The target is a bacterial DUF4258 domain-containing protein, or possibly one domain of it: MNFIISAHAMQRSTERGIPREMIEEILSNPDKIIDDESGEDGQKVYQSLFTFSNEKTYLVQVFVNVSSEPLVVKTTYRTSKLNKYYES

The starting binder is a nanobody (VHH) of 119 residues: QWQLVESGGGLVQAGGSLRLSCTASGFTVEDDAVGWYRQTAGNEREWVATIMDWGDTNYADSVKGRFTISRDNAKNTVYLQMNSLKPEDTAVYYCATEYLGAGDDREYWGQGTPVTVSS

Residues are numbered sequentially along each chain, not by an antibody scheme. All structures and changes in binding described here are computed, and none has been checked by measurement.

One side of the site is a charged helix, where the target's Arg12 and Arg16 pair with CDR3 glutamates and its Glu15 meets the binder's Tyr37, Trp47 and Asn58. On the other side, CDR2 lies against the target's Tyr58 and the stretch from Arg78 to Lys81. Leu100 of CDR3 rests on the target's Tyr77 and Tyr85. Each candidate is made from the best design so far, the incumbent, and compared with it.

With E98H/L100Y, the predicted affinity of the binder for the target falls sharply. In the incumbent, Glu98 forms salt bridges with the target's Arg12 and Arg16. Histidine gives up that negative charge, while tyrosine puts a larger ring where Leu100 sits against two target tyrosines. The candidate has no reliable modeled pose, and either CDR3 mutation could be responsible.

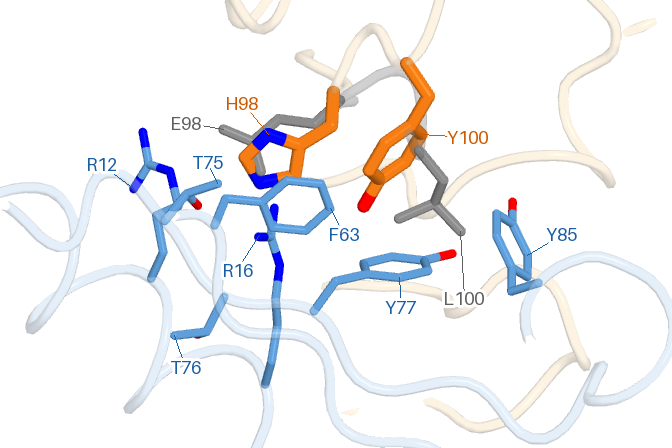
E98H/L100Y near target Arg12, Arg16, Tyr77 and Tyr85, with old side chains in gray, new ones in orange and target residues in blue. These views use one predicted model apiece and draw its polar contacts as dashes; the description keeps to bonds found in a majority of the models.

Following E98D, predicted binding to the target is reduced. Aspartate keeps the charge of Glu98 but is one methylene shorter, so in this design it may reach the target's Arg12 and Arg16 less easily. The pose is too uncertain to confirm that.

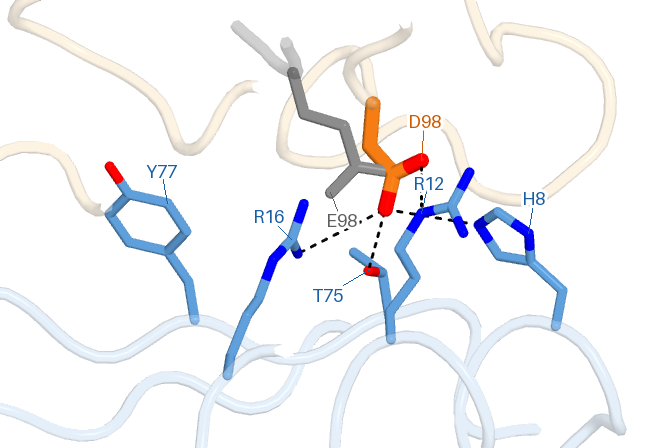
E98D beside target His8, Arg12, Arg16 and Tyr77.

When D104G/D105H is modeled, the complex is greatly stabilized. Neither CDR3 aspartate has a lasting target contact in the starting design. Now Gly104 grazes the target loop of Asp36, Glu37 and Ser38, the backbone of His105 hydrogen-bonds to Ser38, and the backbone of Leu100 bonds to target Gln61. Removing negative charge beside an acidic loop plausibly relieves repulsion, and glycine may help CDR3 bend toward it, but the two mutations cannot be credited separately. This candidate becomes the incumbent.

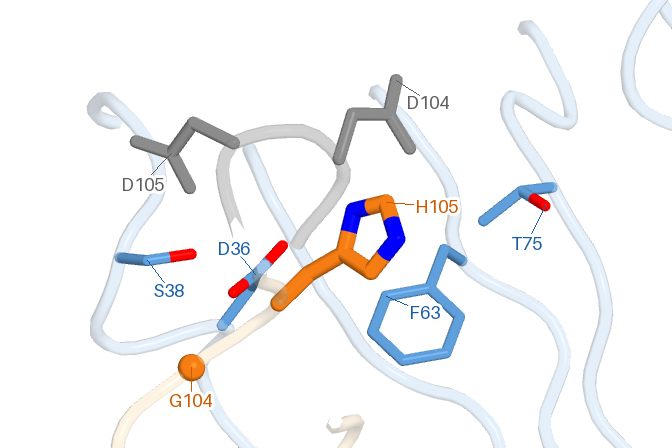
D104G/D105H, with the old binder laid onto the new pose, near target Asp36, Ser38, Phe63 and Thr75.

For D53F, the predicted direction of binding is steeply downward. Asp53 in CDR2 hydrogen-bonds to the target's Thr79 and Ser80, including the Ser80 backbone, and lies against Lys81. A phenyl ring cannot replace those bonds, which probably explains the loss, although the mutant cannot be placed on the target with confidence.

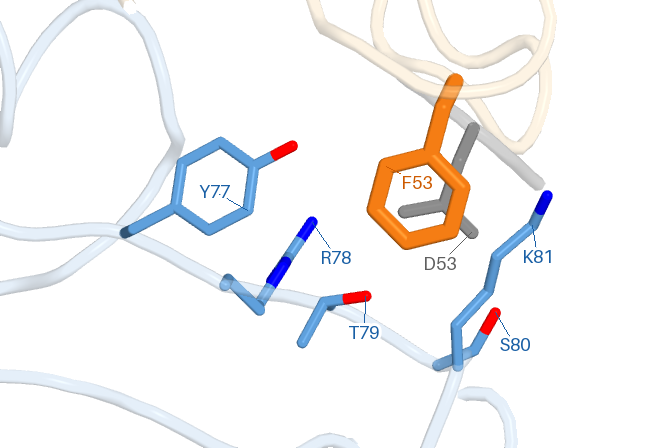
D53F beside target Thr79, Ser80 and Lys81.

With D32E/D53P, predicted affinity drops a long way. Asp32 in CDR1 hydrogen-bonds to target Tyr77 and Tyr85 and pairs with Lys84, whereas the longer Glu32 finds no stable partner. Pro53 loses the bonds to target Thr79 and Ser80 and only brushes Tyr77. The bonds from binder Trp54 to target Tyr58 and from binder Leu100 to target Gln61 also disappear. Both positions lose polar contacts, so the blame cannot be divided.

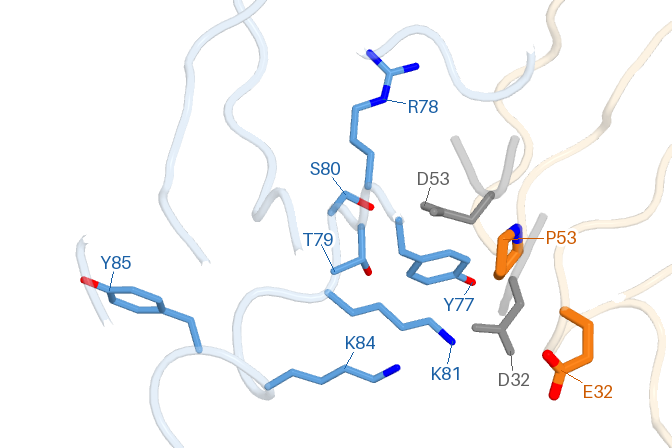
D32E/D53P with target Tyr77, Thr79, Ser80, Lys84 and Tyr85.

Following W54V/H105T, computed binding is weaker. The indole of Trp54 in CDR2 hydrogen-bonds to target Tyr58 and spreads over Tyr58, Arg78, Thr79 and Ser80, while valine keeps only the packing against Tyr58. Thr105 lacks the backbone bond to target Ser38 and just skims Thr75. Binder Asp56 gains a salt bridge to target Arg78, but binder Asp32 loses its bridge to Lys84. Either mutation may contribute.

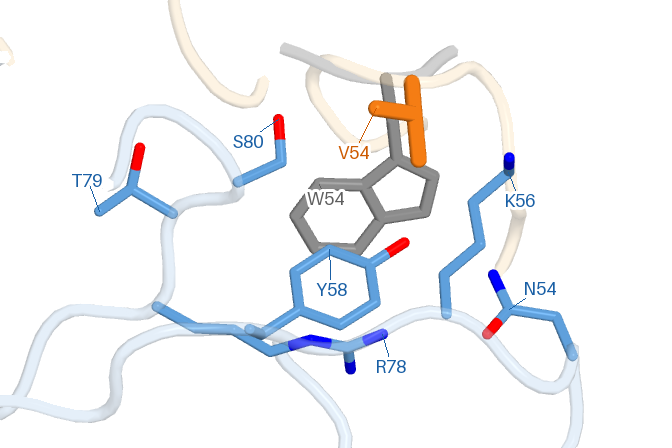
W54V among target Tyr58, Arg78, Thr79 and Ser80.

When A33W is modeled, the complex is strongly destabilized. Ala33 in CDR1 scarcely reaches target Tyr77. Tryptophan presses against both Tyr77 and Arg16, and binder Tyr37 gains a hydrogen bond to target Arg12. These added contacts do not explain the result, though a bulky ring may be hard to accommodate here without strain.

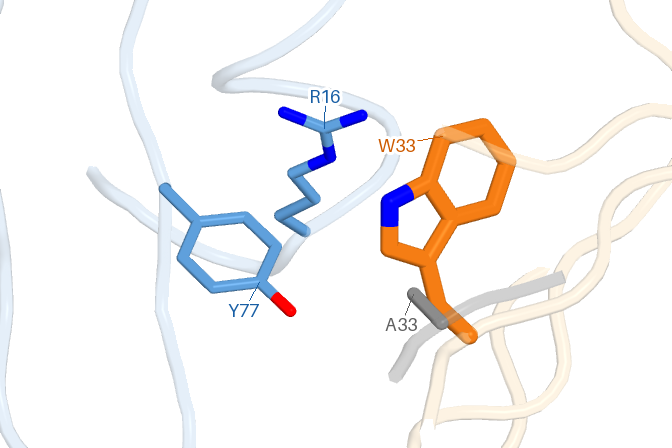
A33W next to target Arg16 and Tyr77.

For W54I, the predicted direction of binding is downward. Isoleucine still touches target Tyr58, but cannot hydrogen-bond to it and no longer covers Arg78 through Ser80. Binder Asp31 and Asp56 gain salt bridges to target Lys81 and Arg78, while binder Asp32 loses its links to Lys84 and Tyr85. This single mutation suggests that hydrophobicity alone cannot stand in for the broad, flat indole.

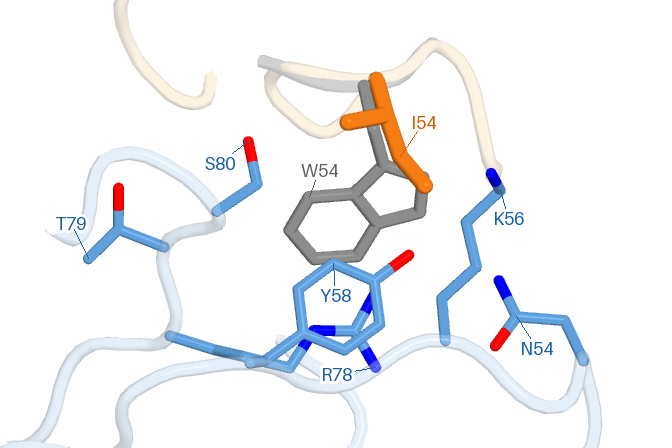
W54I with target Tyr58 and Arg78 through Ser80.

With W54G, predicted affinity falls. Glycine has no side chain to fill the indole's place and makes only glancing contact with target Lys56 and Tyr58. The salt bridge from binder Asp56 to target Arg78 appears again, and binder Asn58 shifts its bond from the backbone of target Glu15 to that of Thr14. These adjustments apparently fail to repay the lost packing.

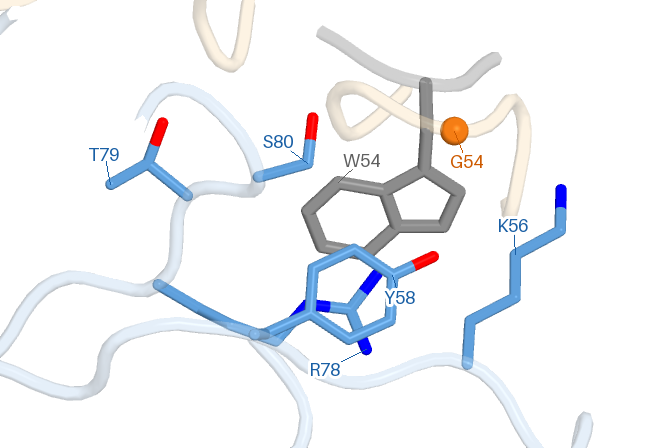
W54G near target Lys56, Tyr58 and Arg78 through Ser80.

Following D53H, modeled binding is greatly reduced. Histidine keeps hydrogen bonds to target Thr79 and the Ser80 backbone, but loses the other bond to Ser80. Binder Asp32 also lets go of target Lys84 and Tyr85, and binder Trp54 comes off Ser80. So large a loss with much of the local contact intact suggests that aspartate's small size, or its negative charge near target Lys81, matters too.

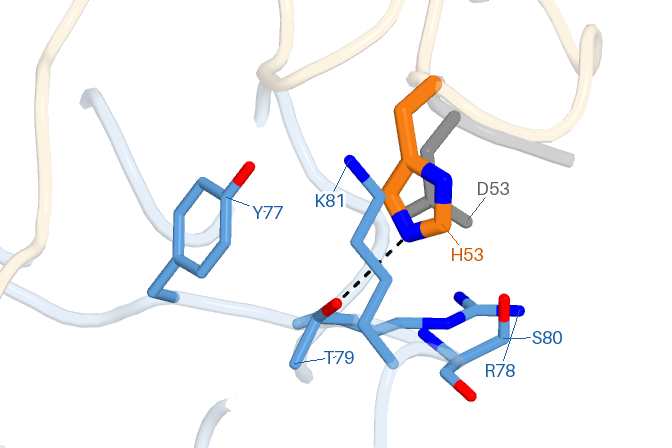
D53H against target Thr79, Ser80 and Lys81.

When Y99W/E107R is modeled, the complex is severely destabilized. In the incumbent's CDR3, Tyr99 leans on target Tyr85 and Glu107 forms a salt bridge with target Arg12. Arginine at 107 would set one positive charge against another, a likely penalty. However, there is no trustworthy pose, and the larger ring at 99 could also be at fault.

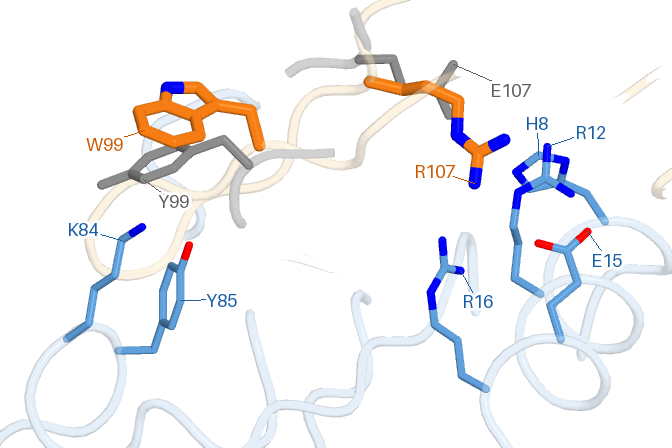
Y99W/E107R with target His8, Arg12, Lys84 and Tyr85.

For N58Y, predicted binding moves downward. The binder's Asn58, in CDR2, hydrogen-bonds to the backbone of target Glu15. Tyrosine instead lies along target Glu15, Arg16 and Gly17 and bonds to Arg78, while binder Leu100 loses its bond to target Gln61. The short amide's fit to the backbone may be worth more than the ring's wider contact.

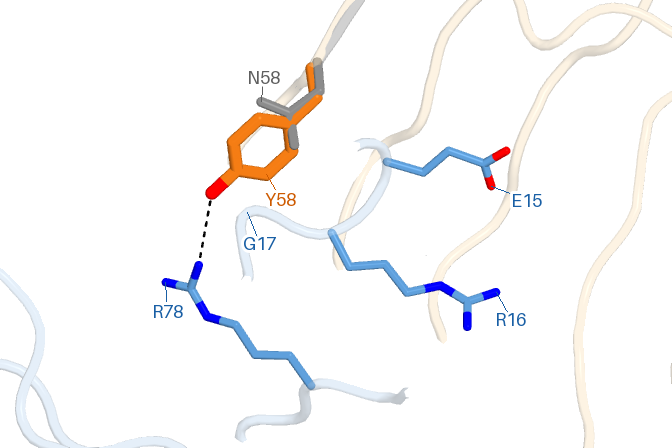
N58Y beside target Glu15, Arg16, Gly17 and Arg78.

With E98D, now made in the design carrying D104G/D105H, predicted affinity rises. Glu98 bridges to target Arg12 and Arg16, and Asp98 keeps only Arg16. Elsewhere, binder Leu100 settles against target Tyr85 and binder His105 against Phe63, although the links from binder Asp32 to Lys84 and from Leu100 to Gln61 are lost. The same mutation is unfavorable in the starting design, so its effect depends on positions 104 and 105. Perhaps the shorter acid lets the altered CDR3 sit closer. This candidate becomes the incumbent.

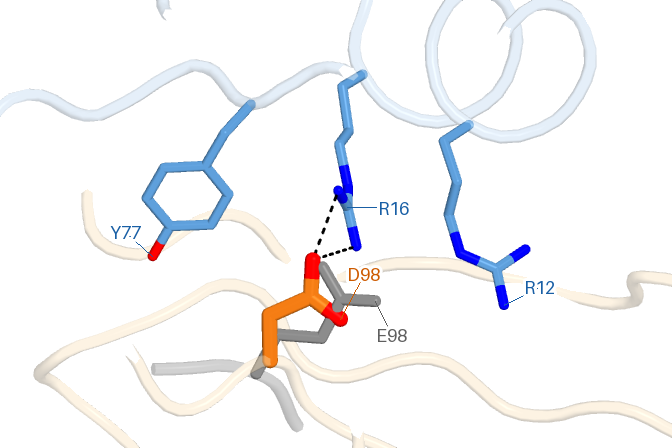
E98D with target Arg12, Arg16 and Tyr77.

Following D32Y, predicted binding is enhanced. Asp32 hydrogen-bonds to target Tyr77 and Tyr85, whereas Tyr32 bonds to Lys84. Around it, binder Asp31 gains a salt bridge to target Lys81, Ala33 closes onto target Tyr77, and the backbone of Ala102 bonds to target Glu37. The benefit may therefore come from how CDR1 and CDR3 seat as a whole. The mutation is carried forward in the new incumbent.

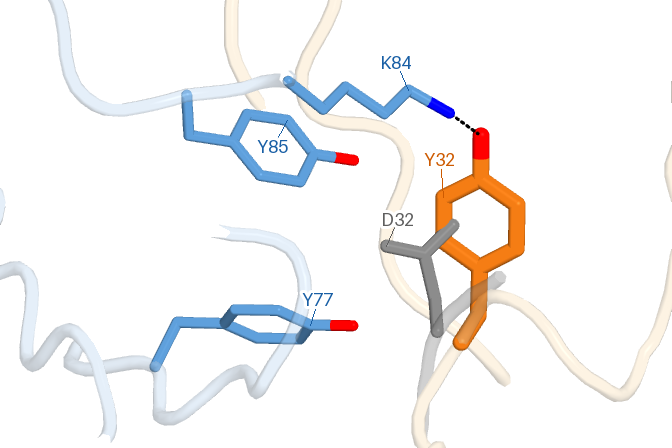
D32Y near target Tyr77, Lys84 and Tyr85.

When the reversal D98E is modeled, the complex is strongly destabilized. Glutamate keeps the salt bridge to target Arg16 and adds a hydrogen bond to Thr75, but gives up aspartate's contact with Tyr77. Binder Ala33 and Leu100 lose their packing against target Tyr77 and Tyr85, respectively, and Ala102 loses its bond to target Glu37. In this setting the extra methylene seems to push the neighboring contacts out of place.

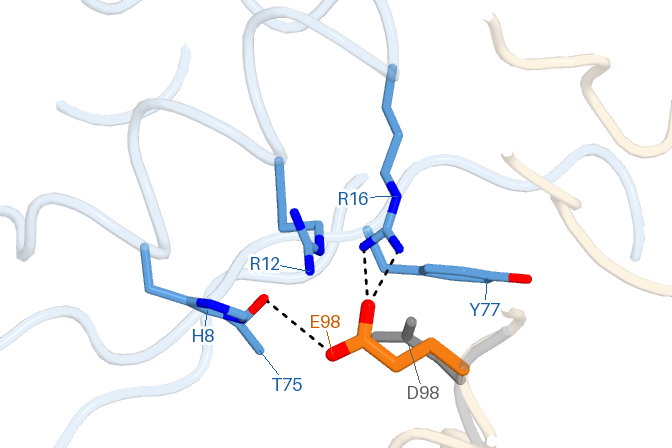
D98E among target Arg12, Arg16, Thr75 and Tyr77.

For W54G in the present incumbent, the predicted direction of binding is steeply downward. Glycine retains none of the indole's contacts with target Tyr58 and Arg78 through Ser80. Binder Asp56 again pairs with Arg78, but Asp53 loses a bond to target Ser80, and binder Tyr37 and Asp98 come away from Arg12 and Tyr77. The penalty is larger than before, possibly because this arrangement leans more heavily on Trp54 as an anchor.

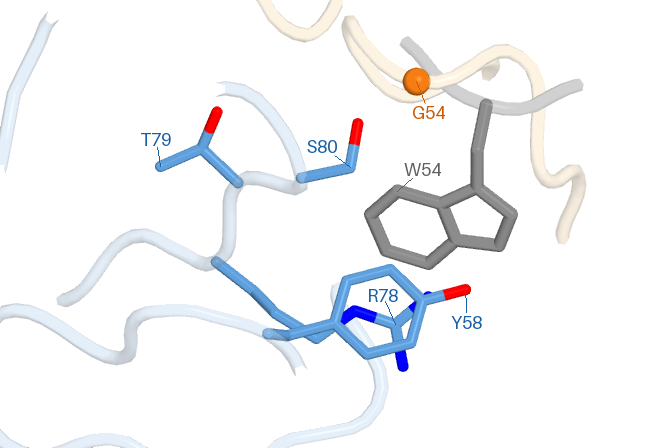
W54G with target Tyr58, Arg78, Thr79 and Ser80.

With Y32F, predicted affinity stays about where it was. Removing the hydroxyl removes the hydrogen bond to target Lys84, leaving the ring in light contact with Tyr77, Lys84 and Tyr85. That bond thus appears to count for little, and the advantage of D32Y more likely comes from adding a ring or removing the aspartate. The incumbent keeps Tyr32.

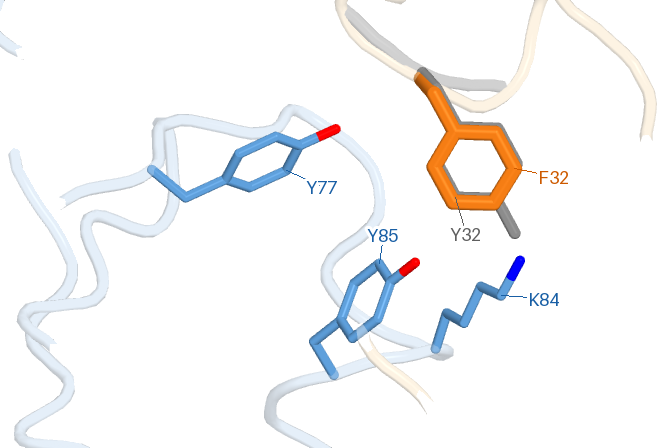
Y32F beside target Tyr77, Lys84 and Tyr85.

The best design of the series carries D32Y/E98D/D104G/D105H. It is predicted to bind far better than the start, and its interface is modeled with confidence.

Its sequence is: QWQLVESGGGLVQAGGSLRLSCTASGFTVEDYAVGWYRQTAGNEREWVATIMDWGDTNYADSVKGRFTISRDNAKNTVYLQMNSLKPEDTAVYYCATDYLGAGGHREYWGQGTPVTVSS

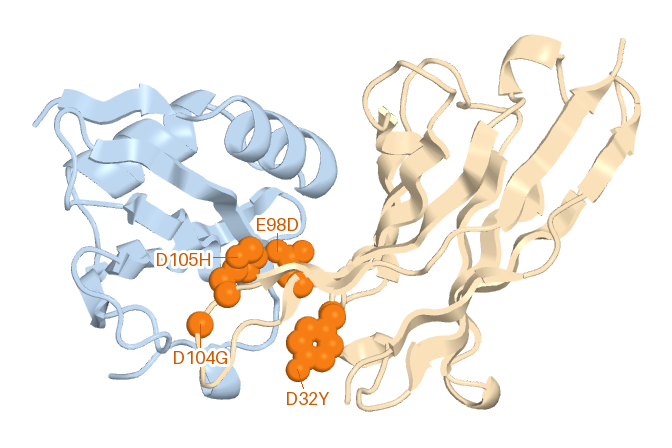
The whole final complex, with the target in pale blue, the binder in pale orange and the side chains that differ from the start as orange spheres.

The predictions favor a binder that holds this target through Asp53 and Trp54 in CDR2: a small acid to hydrogen-bond with target Thr79 and Ser80, and a broad indole to cover target Tyr58 and Arg78 through Ser80. Every candidate that replaces either fares worse. They also favor a small residue at binder position 33, against target Tyr77, and asparagine over tyrosine at binder position 58. Framework Tyr37 and Trp47 meet target Glu15, but are never varied.

In CDR3, the predictions favor acids facing the target's arginines, with Glu107 at Arg12 and Asp98 at Arg16, though aspartate beats glutamate at 98 only once Gly104 and His105 are present. That pair is preferred to two aspartates beside the target's acidic Asp36 and Glu37, where the final CDR3 bonds through its backbone. Binder Leu100 supplies hydrophobic contact with target Phe63, Tyr77 and Tyr85, and at binder position 32 tyrosine and phenylalanine serve about equally.

The models argue against trimming Trp54, replacing Asp53, putting large rings at binder positions 33 or 58, and keeping paired acids near the target's acidic loop. Less certainly, since those mutations come only alongside others, they also argue against giving up the negative charges at 98 and 107.